Changing a minibinder against a Thermosynechococcus helix-turn-helix protein

The target is a helix-turn-helix domain-containing protein from an unclassified Thermosynechococcus.

Target sequence, possibly a single domain: MARPLVLTITESSEELQRRLQHETNARQQERLQMLYWLKQGLVHSCPQIAQLLHCNESSITRWLNAYRQGGLQQLLAVKTPPEPHPPNSDGTVAGTPTRPQRV

Starting binder sequence: SKDFLKKIKKEFKKYGMDDLADEVEKIEKKRKPGESPRRFALKIFNLASDYLRKRGDKDKKELLDWFFDLMKDELKSLAKQQ

Predicted structure:
């Protein structure tokens, strides 16, 4: 049995559902999906969320930490995939491209 | 896929939730050709999750556990297809 997740979600179920309905970015949908399930009491642990979304538990932990620190705004600002381009496009030239951050 | 939707509708009817099975059917019929299979599956998941949360009857937990397991397998399968 997984240990219960402790998280206070300030958005209402209705607000989260509305955002889910209008969100078109698949990765942002996953983060909102995570919050919606937690708000509804349908999931109780990081492993459960990770299994449902087919995501690493570390990604779920990172998203939850972001939400704890700065709410929905910070959660949605977390960089989407942790798997960027192969480093060769970045590391073979003196230039230093940065990872894009999006809200 | 079609097997996934068949399993869901059959199980909901087994628990006497024909109205939920009908709502799944409506979403299936309204599915846009370009909608990703994952987005569609998540719409079904949210519909059923919300319905089951509101019912509050004693069969809820057993059906929810079954439904979550089925959805986990479907979402995993769809992630591999991407």
């Amino acid at each position: 049995m997984a240990r219960p997740l402790v998280l206070t979600i300030t958005e209402s179920s209705e607000e989260l559902q509305r955002r889910l309905q209008h969100e078109t970015n698949a990765r942002q949908q996953e983060r909102l999906q995570m919050l919606y399930w937690l708000k509804q009491g349908l999931v109780h642990s990081c492993p459960q969320i990770a299994q449902l979304l087919h995501c690493n538990e570390s990604s779920i932990t990172r998203w939850l930490n972001a939400y704890r620190q700065g709410g929905l705004q910070q959660l949605l600002a977390v960089k989407t995939p942790p798997e960027p381009h192969p480093p060769n496009s970045d590391g073979t030239v003196a230039g230093t491209p940065t990872r894009p951050q999006r809200v | 896929s079609k097997d996934f939707l068949k399993k869901i509708k059959k199980e909901f009817k087994k628990y006497g939730m024909d109205d939920l099975a009908d709502e799944v059917e409506k979403i299936e019929k309204k599915r846009k050709p370009g909608e990703s299979p994952r987005r569609f599956a998540l719409k079904i998941f949210n519909l059923a999750s919300d319905y089951l949360r509101k019912r509050g009857d004693k069969d809820k937990k057993e059906l929810l556990d079954w439904f979550f397991d089925l959805m986990k397998d479907e979402l995993k399968s769809l992630a591999k297809q991407q």

Nobody has measured binding here, and every structure and outcome described is a computed prediction.

What does R38W do to the binder? R38 sits in helix 3 of the starting design, our parent sequence for now, which has no reliable placement on the target and so no contacts to report.

Prediction: The design scores below the parent sequence. Trading a positive charge for a bulky aromatic ring leaves the placement uncertain, so no contact explains the drop.

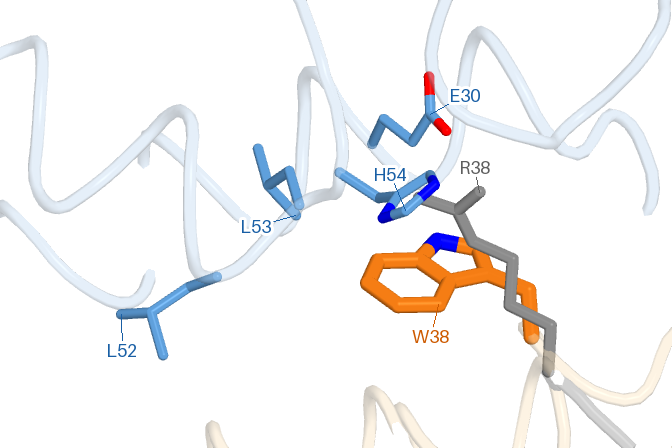
R38W near target E30, L52, L53 and H54, with the old side chain gray, the new one orange and target residues blue. The close-ups each come from a single predicted structure, whose polar contacts are dashed; the description keeps to bonds found in a majority of the models.

How do K6R and R53Q fare together? K6 is in binder helix 1 and R53 in helix 3, neither with a known partner.

Prediction: This design scores about level with the parent sequence, which stays. R6 finds no lasting contact. Q53 rests against target Q40 and hydrogen bonds to its backbone, without any overall gain.

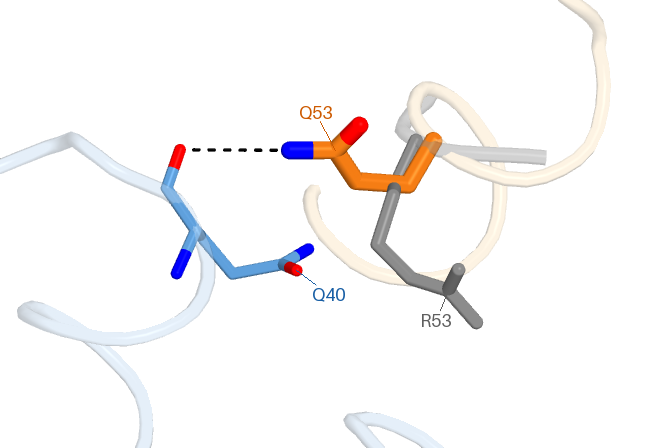
R53Q beside target Q40, with the old binder laid onto the new pose.

What about R53M with F67L? Neither R53 nor F67, in binder helix 4, has an established contact.

Prediction: Little changes, and the parent sequence is kept. With methionine and leucine in place, the binder still has no settled position.

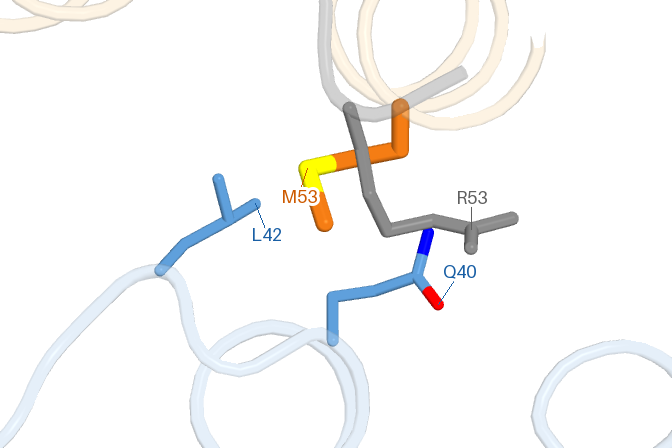
R53M near target Q40 and L42.

What happens when D50E accompanies R53Q? Both positions lie in helix 3 of the still unplaced binder.

Prediction: The design scores above the parent sequence and replaces it. E50 hydrogen bonds to target Q17, while Q53 only grazes target Q40 and L42. Since R53Q brought no gain alongside K6R, the extra reach of glutamate is the likelier cause, though D50E is not tested alone.

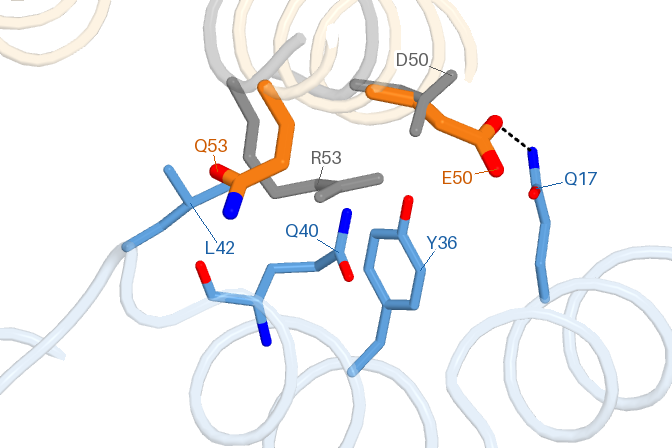
D50E and R53Q with target Q17, Y36, Q40 and L42.

How does the binder respond to F45W and S49I? In helix 3, F45 lies against target W37 and S49 against target L42.

Prediction: It scores below the parent sequence and loses its clear placement. Both new side chains are larger, so crowding is plausible, but either could be responsible.

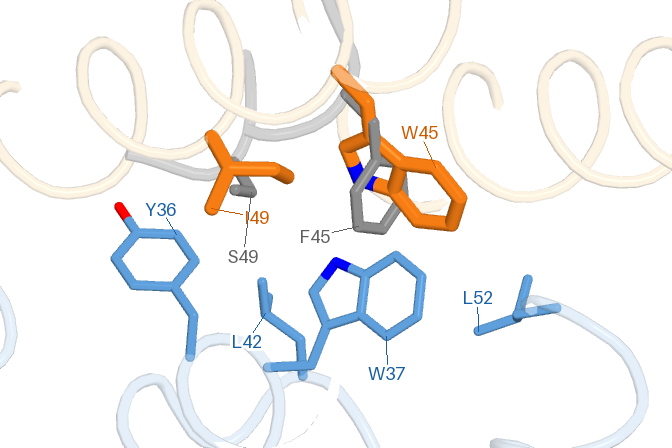
F45W and S49I with target Y36, W37, L42 and L52.

What comes of F68L and A79R in helix 4? F68 touches target L42 and L52, and A79 touches target H54.

Prediction: The pair scores below the parent sequence, with no dependable pose. Leucine may cover less of the target's leucines, and arginine may be awkward beside the histidine.

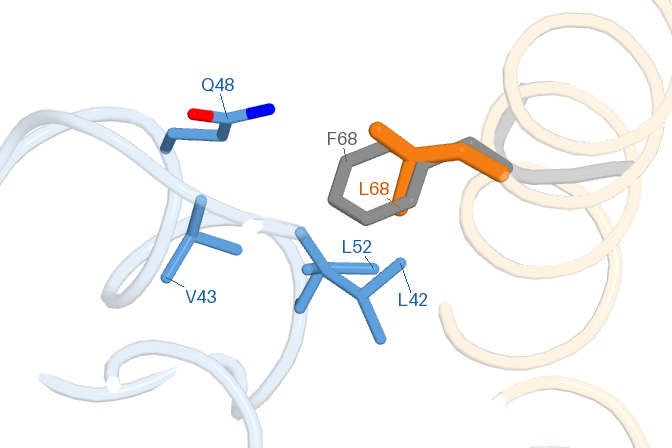
F68L with target L42, V43, Q48 and L52.

What is the effect of E50K with L75A? E50 hydrogen bonds to target Q17, and L75, in helix 4, leans on target L52.

Prediction: This design falls far below the parent sequence, and its placement becomes uncertain. Lysine reverses the charge and cannot accept a hydrogen bond, while alanine removes hydrophobic surface. Either loss could matter.

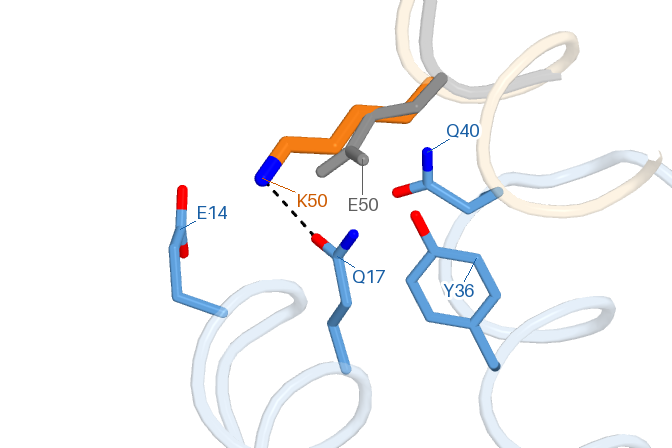
E50K with target E14, Q17, Y36 and Q40.

How do F45L and A79V work out? The binder's F45 meets target W37, and its A79 meets target H54.

Prediction: They score far below the parent sequence, leaving no trustworthy pose. Leucine may be a poor substitute for a flat ring against tryptophan, and branched valine suits a helix less well than alanine.

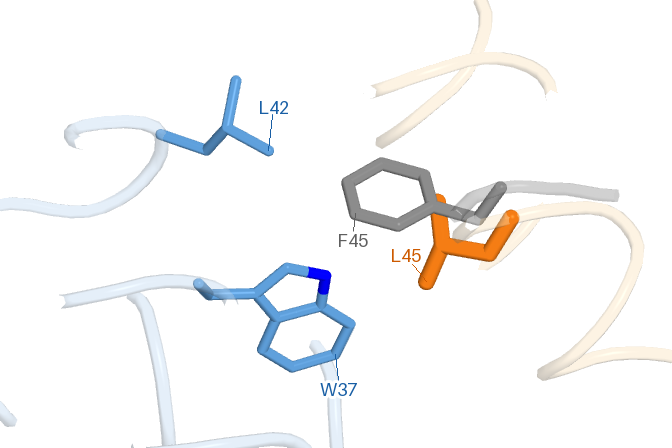
F45L with target W37 and L42.

What if L42A is combined with E50D? The binder's own L42, in helix 3, presses against target Q33 and W37, while E50 bonds to target Q17.

Prediction: The result scores far below the parent sequence and has no firm placement. Aspartate keeps the charge but shortens the reach, and alanine probably leaves a gap beside target W37. Their effects cannot be separated.

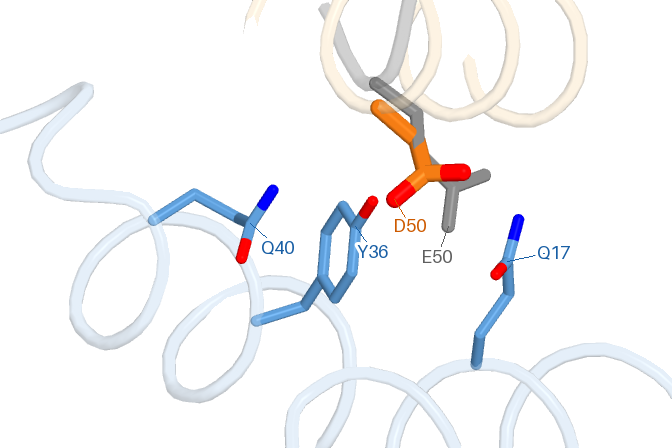
E50D with target Q17, Y36 and Q40.

Where do F45K and F68L leave the design? These two phenylalanines cover target W37 and target L42 and L52, respectively.

Prediction: It scores far below the parent sequence, without a reliable pose. Both rings are gone, and putting a charge against a hydrophobic patch is probably costly.

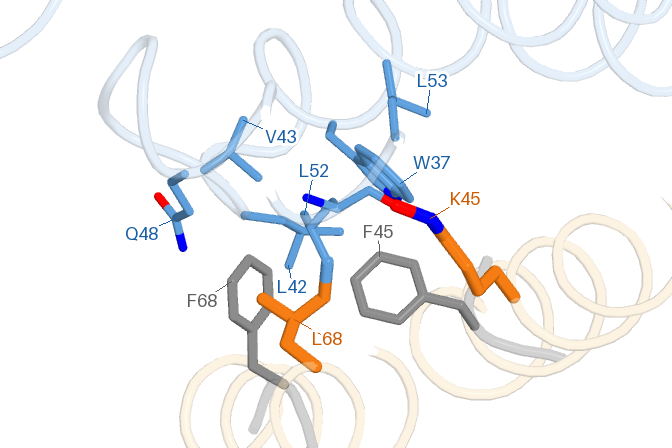
F68L and F45K with target W37, L42, V43, Q48, L52 and L53.

What do K72L and A79L do in helix 4? K72 hydrogen bonds to target Q51 and lies along target L52, while A79 meets target H54.

Prediction: The score is far below that of the parent sequence, and the binder no longer settles in one place. Leucine's shape may fit poorly at either site, but there are no contacts to show which.

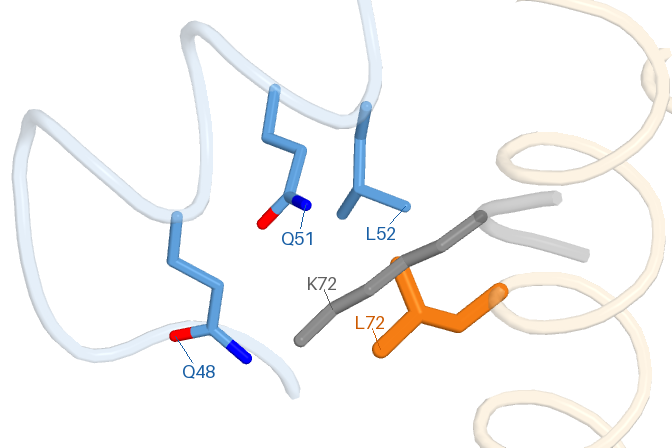
K72L with target Q48, Q51 and L52.

What does F68L do by itself? The original ring sits against target L42 and L52.

Prediction: The single change scores below the parent sequence. L68 only brushes those leucines, and binder K72 also loses its packing against target L52. The larger ring seems to fill this space and help seat helix 4.

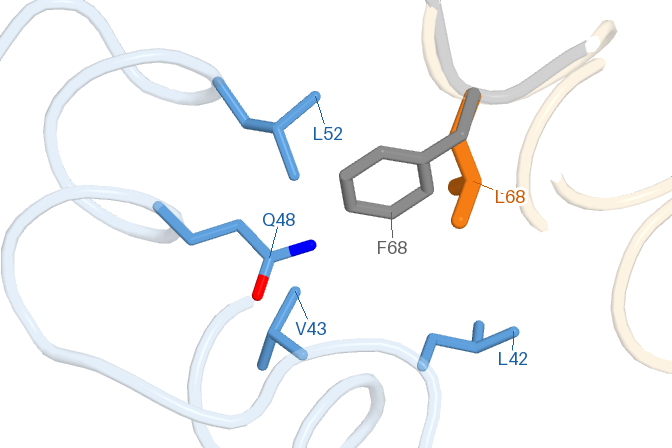
F68L alone, with target L42, V43, Q48 and L52.

How does S49I fare with A79N? S49 touches target L42, and A79 touches target H54.

Prediction: This design scores below the parent sequence, and the binder shifts. N79 still meets target H54, but I49 now lies against target Y36 and Q40. Binder F68 picks up target W37, while binder R38 loses its packing and salt bridge with target E30. Isoleucine may be too bulky for the earlier arrangement, though N79 could contribute.

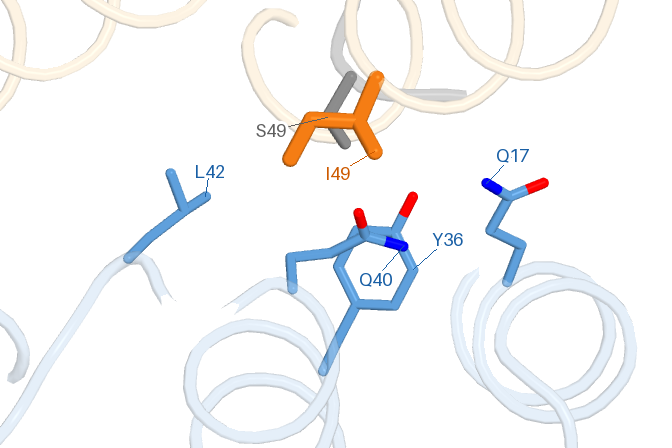
S49I with target Q17, Y36, Q40 and L42, the old binder laid onto the new pose.

What follows from R38M and L75I? R38 lies against target E30, forms a salt bridge with it and hydrogen bonds to the backbone of target L53. L75 contacts target L52.

Prediction: The pair scores below the parent sequence, with an uncertain pose. Methionine, like tryptophan earlier, cannot supply arginine's charge, a plausible cause, although isoleucine's branching may also matter.

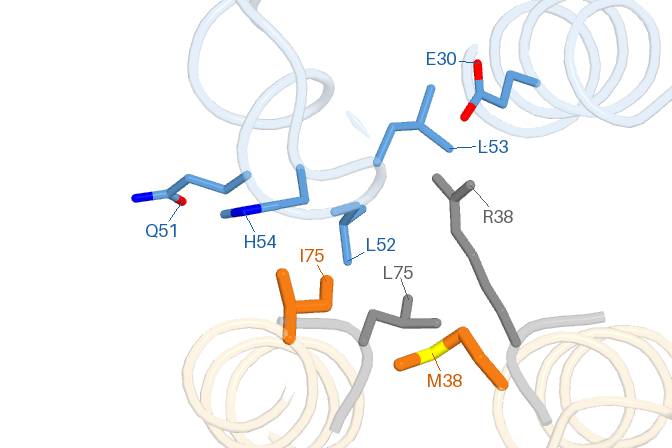
R38M and L75I with target E30, Q51, L52, L53 and H54, the variant laid onto the earlier design's pose.

What happens with S49A and K72V? S49 rests on target L42, and K72 bonds to target Q51 while touching target L52.

Prediction: The design scores above the parent sequence, and both changes carry forward. A49 keeps the contact with target L42, and V72 nestles against target Q51 and L52 without the hydrogen bond. Alanine is small, nonpolar and favors helices, and compact valine may fit better than lysine or leucine. Either could account for the gain.

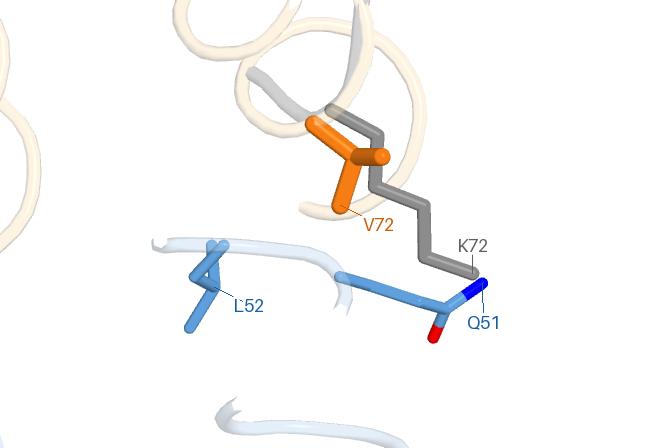
K72V with target Q51 and L52, the old binder laid onto the new pose.

What about E23K with L75M? The binder's E23, in helix 2, has no persistent target contact, and L75 leans on target L52.

Prediction: This combination scores above the parent sequence and takes its place. K23 also lacks a steady partner, M75 only skims target L52, L53 and H54, and binder F68 gains a contact with target L42. Flexible methionine might let helix 4 settle, but the contacts do not clearly explain the gain.

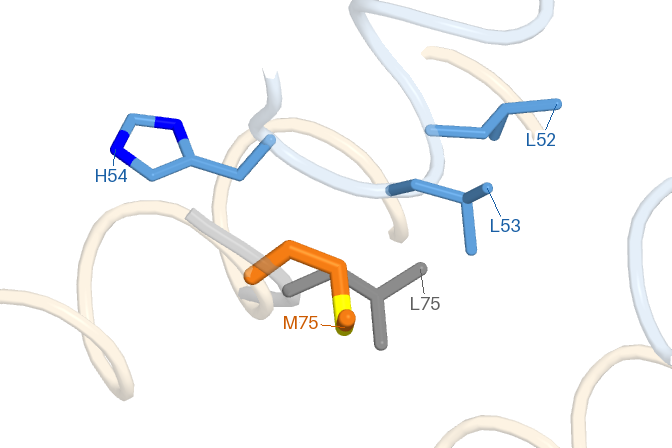
L75M with target L52, L53 and H54.

How do R39N and F45Y play out in helix 3? R39 hydrogen bonds to the backbone of target L20, Q21 and E23, and both bonds to and lies against target Q29. F45 covers target W37 and L52.

Prediction: The design scores roughly even with the parent sequence, so neither change is kept. N39 scarcely reaches target Q29. Y45 preserves the ring's contacts and adds a hydrogen bond to the backbone of target L42, while binder F68 loses target L42 and binder V72 loses target L52. Gains and losses may cancel.

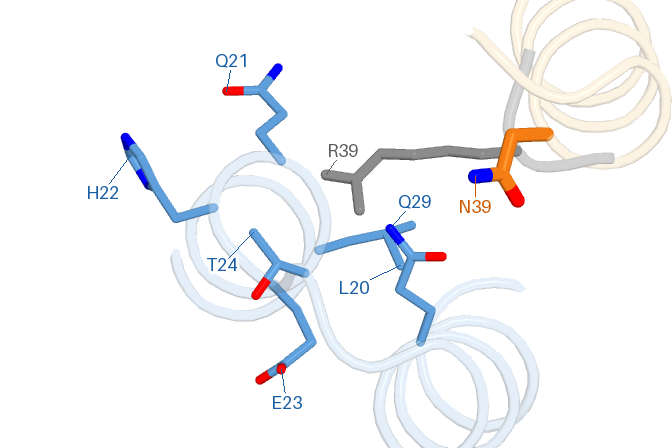
R39N with target L20, Q21, H22, E23, T24 and Q29.

What does N46T do? N46, in binder helix 3, hydrogen bonds to target Q33 and W37 and touches target Y36.

Prediction: It scores above the parent sequence and is carried forward. T46 keeps the same partners. Binder E50 gains packing against target L42, while binder R39 loses its bond to the backbone of target E23 and binder V72 loses target L52. The gain belongs to this one change, perhaps because threonine makes the same bonds from a more compact side chain.

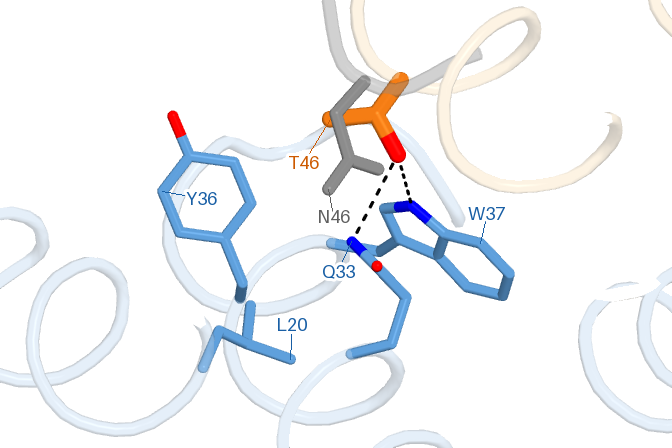
N46T with target L20, Q33, Y36 and W37.

What results from E50G and M71R? E50 now hydrogen bonds to target Y36 and Q40 and lies against target Y36 and L42. M71, in helix 4, just grazes target L52.

Prediction: The design scores far below the parent sequence and loses its defined pose. Glycine removes the side chain behind those contacts and tends to weaken helices, though arginine's charge near target L52 may share the blame.

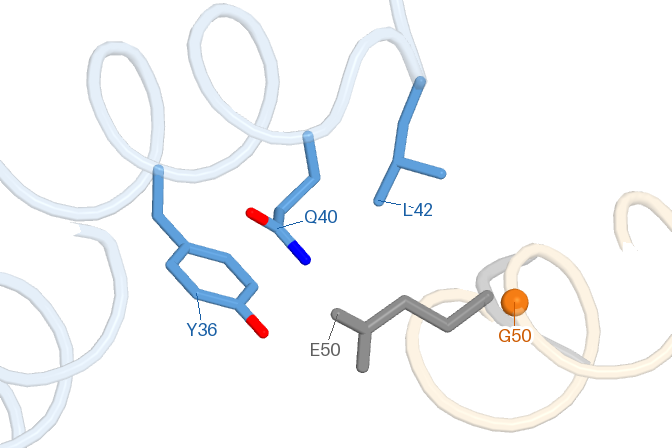
E50G with target Y36, Q40 and L42, the variant laid onto the earlier design's pose.

The best design overall is the one that introduces N46T, and it also carries E23K, S49A, D50E, R53Q, K72V and L75M. It scores far above the start and has a confidently predicted interface.

Final binder sequence: SKDFLKKIKKEFKKYGMDDLADKVEKIEKKRKPGESPRRFALKIFTLAAEYLQKRGDKDKKELLDWFFDLMVDEMKSLAKQQ

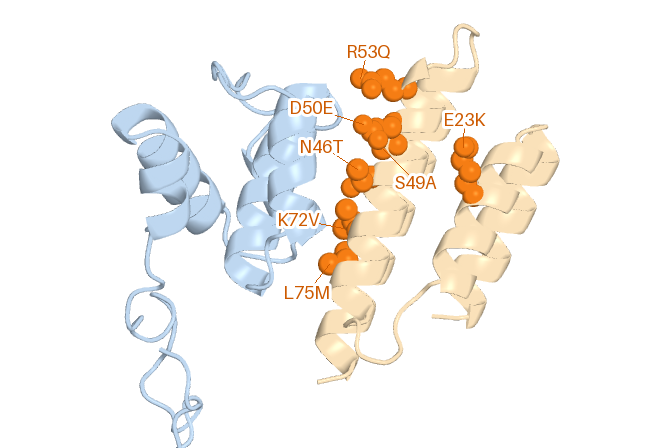
The final complex, with the target pale blue, the binder pale orange and side chains that differ from the start as orange spheres.

The predictions favor a binder that covers the target's W37, L42, L52 and L53 with hydrophobic side chains from helices 3 and 4. Binder L42 meets target E30, W37 and L53, F45 meets target W37 and L52, and F68 meets target Q48, Q51 and L52. Phenylalanine is preferred to leucine at 68. At 45, a design with tyrosine holds level, while those with tryptophan, leucine or lysine score lower.

Around that patch, the modelled interface calls for polar side chains of the right reach. Binder R38 pairs with target E30 and the backbone of target L53, and T46 bonds to target Q33 and W37. Binder E50 bonds to target Y36 and Q40, and every design replacing it scores far lower. Binder R39 bonds to target Q29 and Q53 to the backbone of target G41, though the case for these two is weaker.

Small residues are favored at binder position 49, with alanine against target L42, and at 79, where alanine joins binder K76 against target H54. Compact valine appears to suit 72, beside target Q51. The predictions argue against bulk at 49 or 79, shrinking binder L42 or F68, removing the charge at 38, and shortening or reversing the acid at 50. Most of these lessons come from paired changes, so the firmest are threonine at 46 and phenylalanine at 68.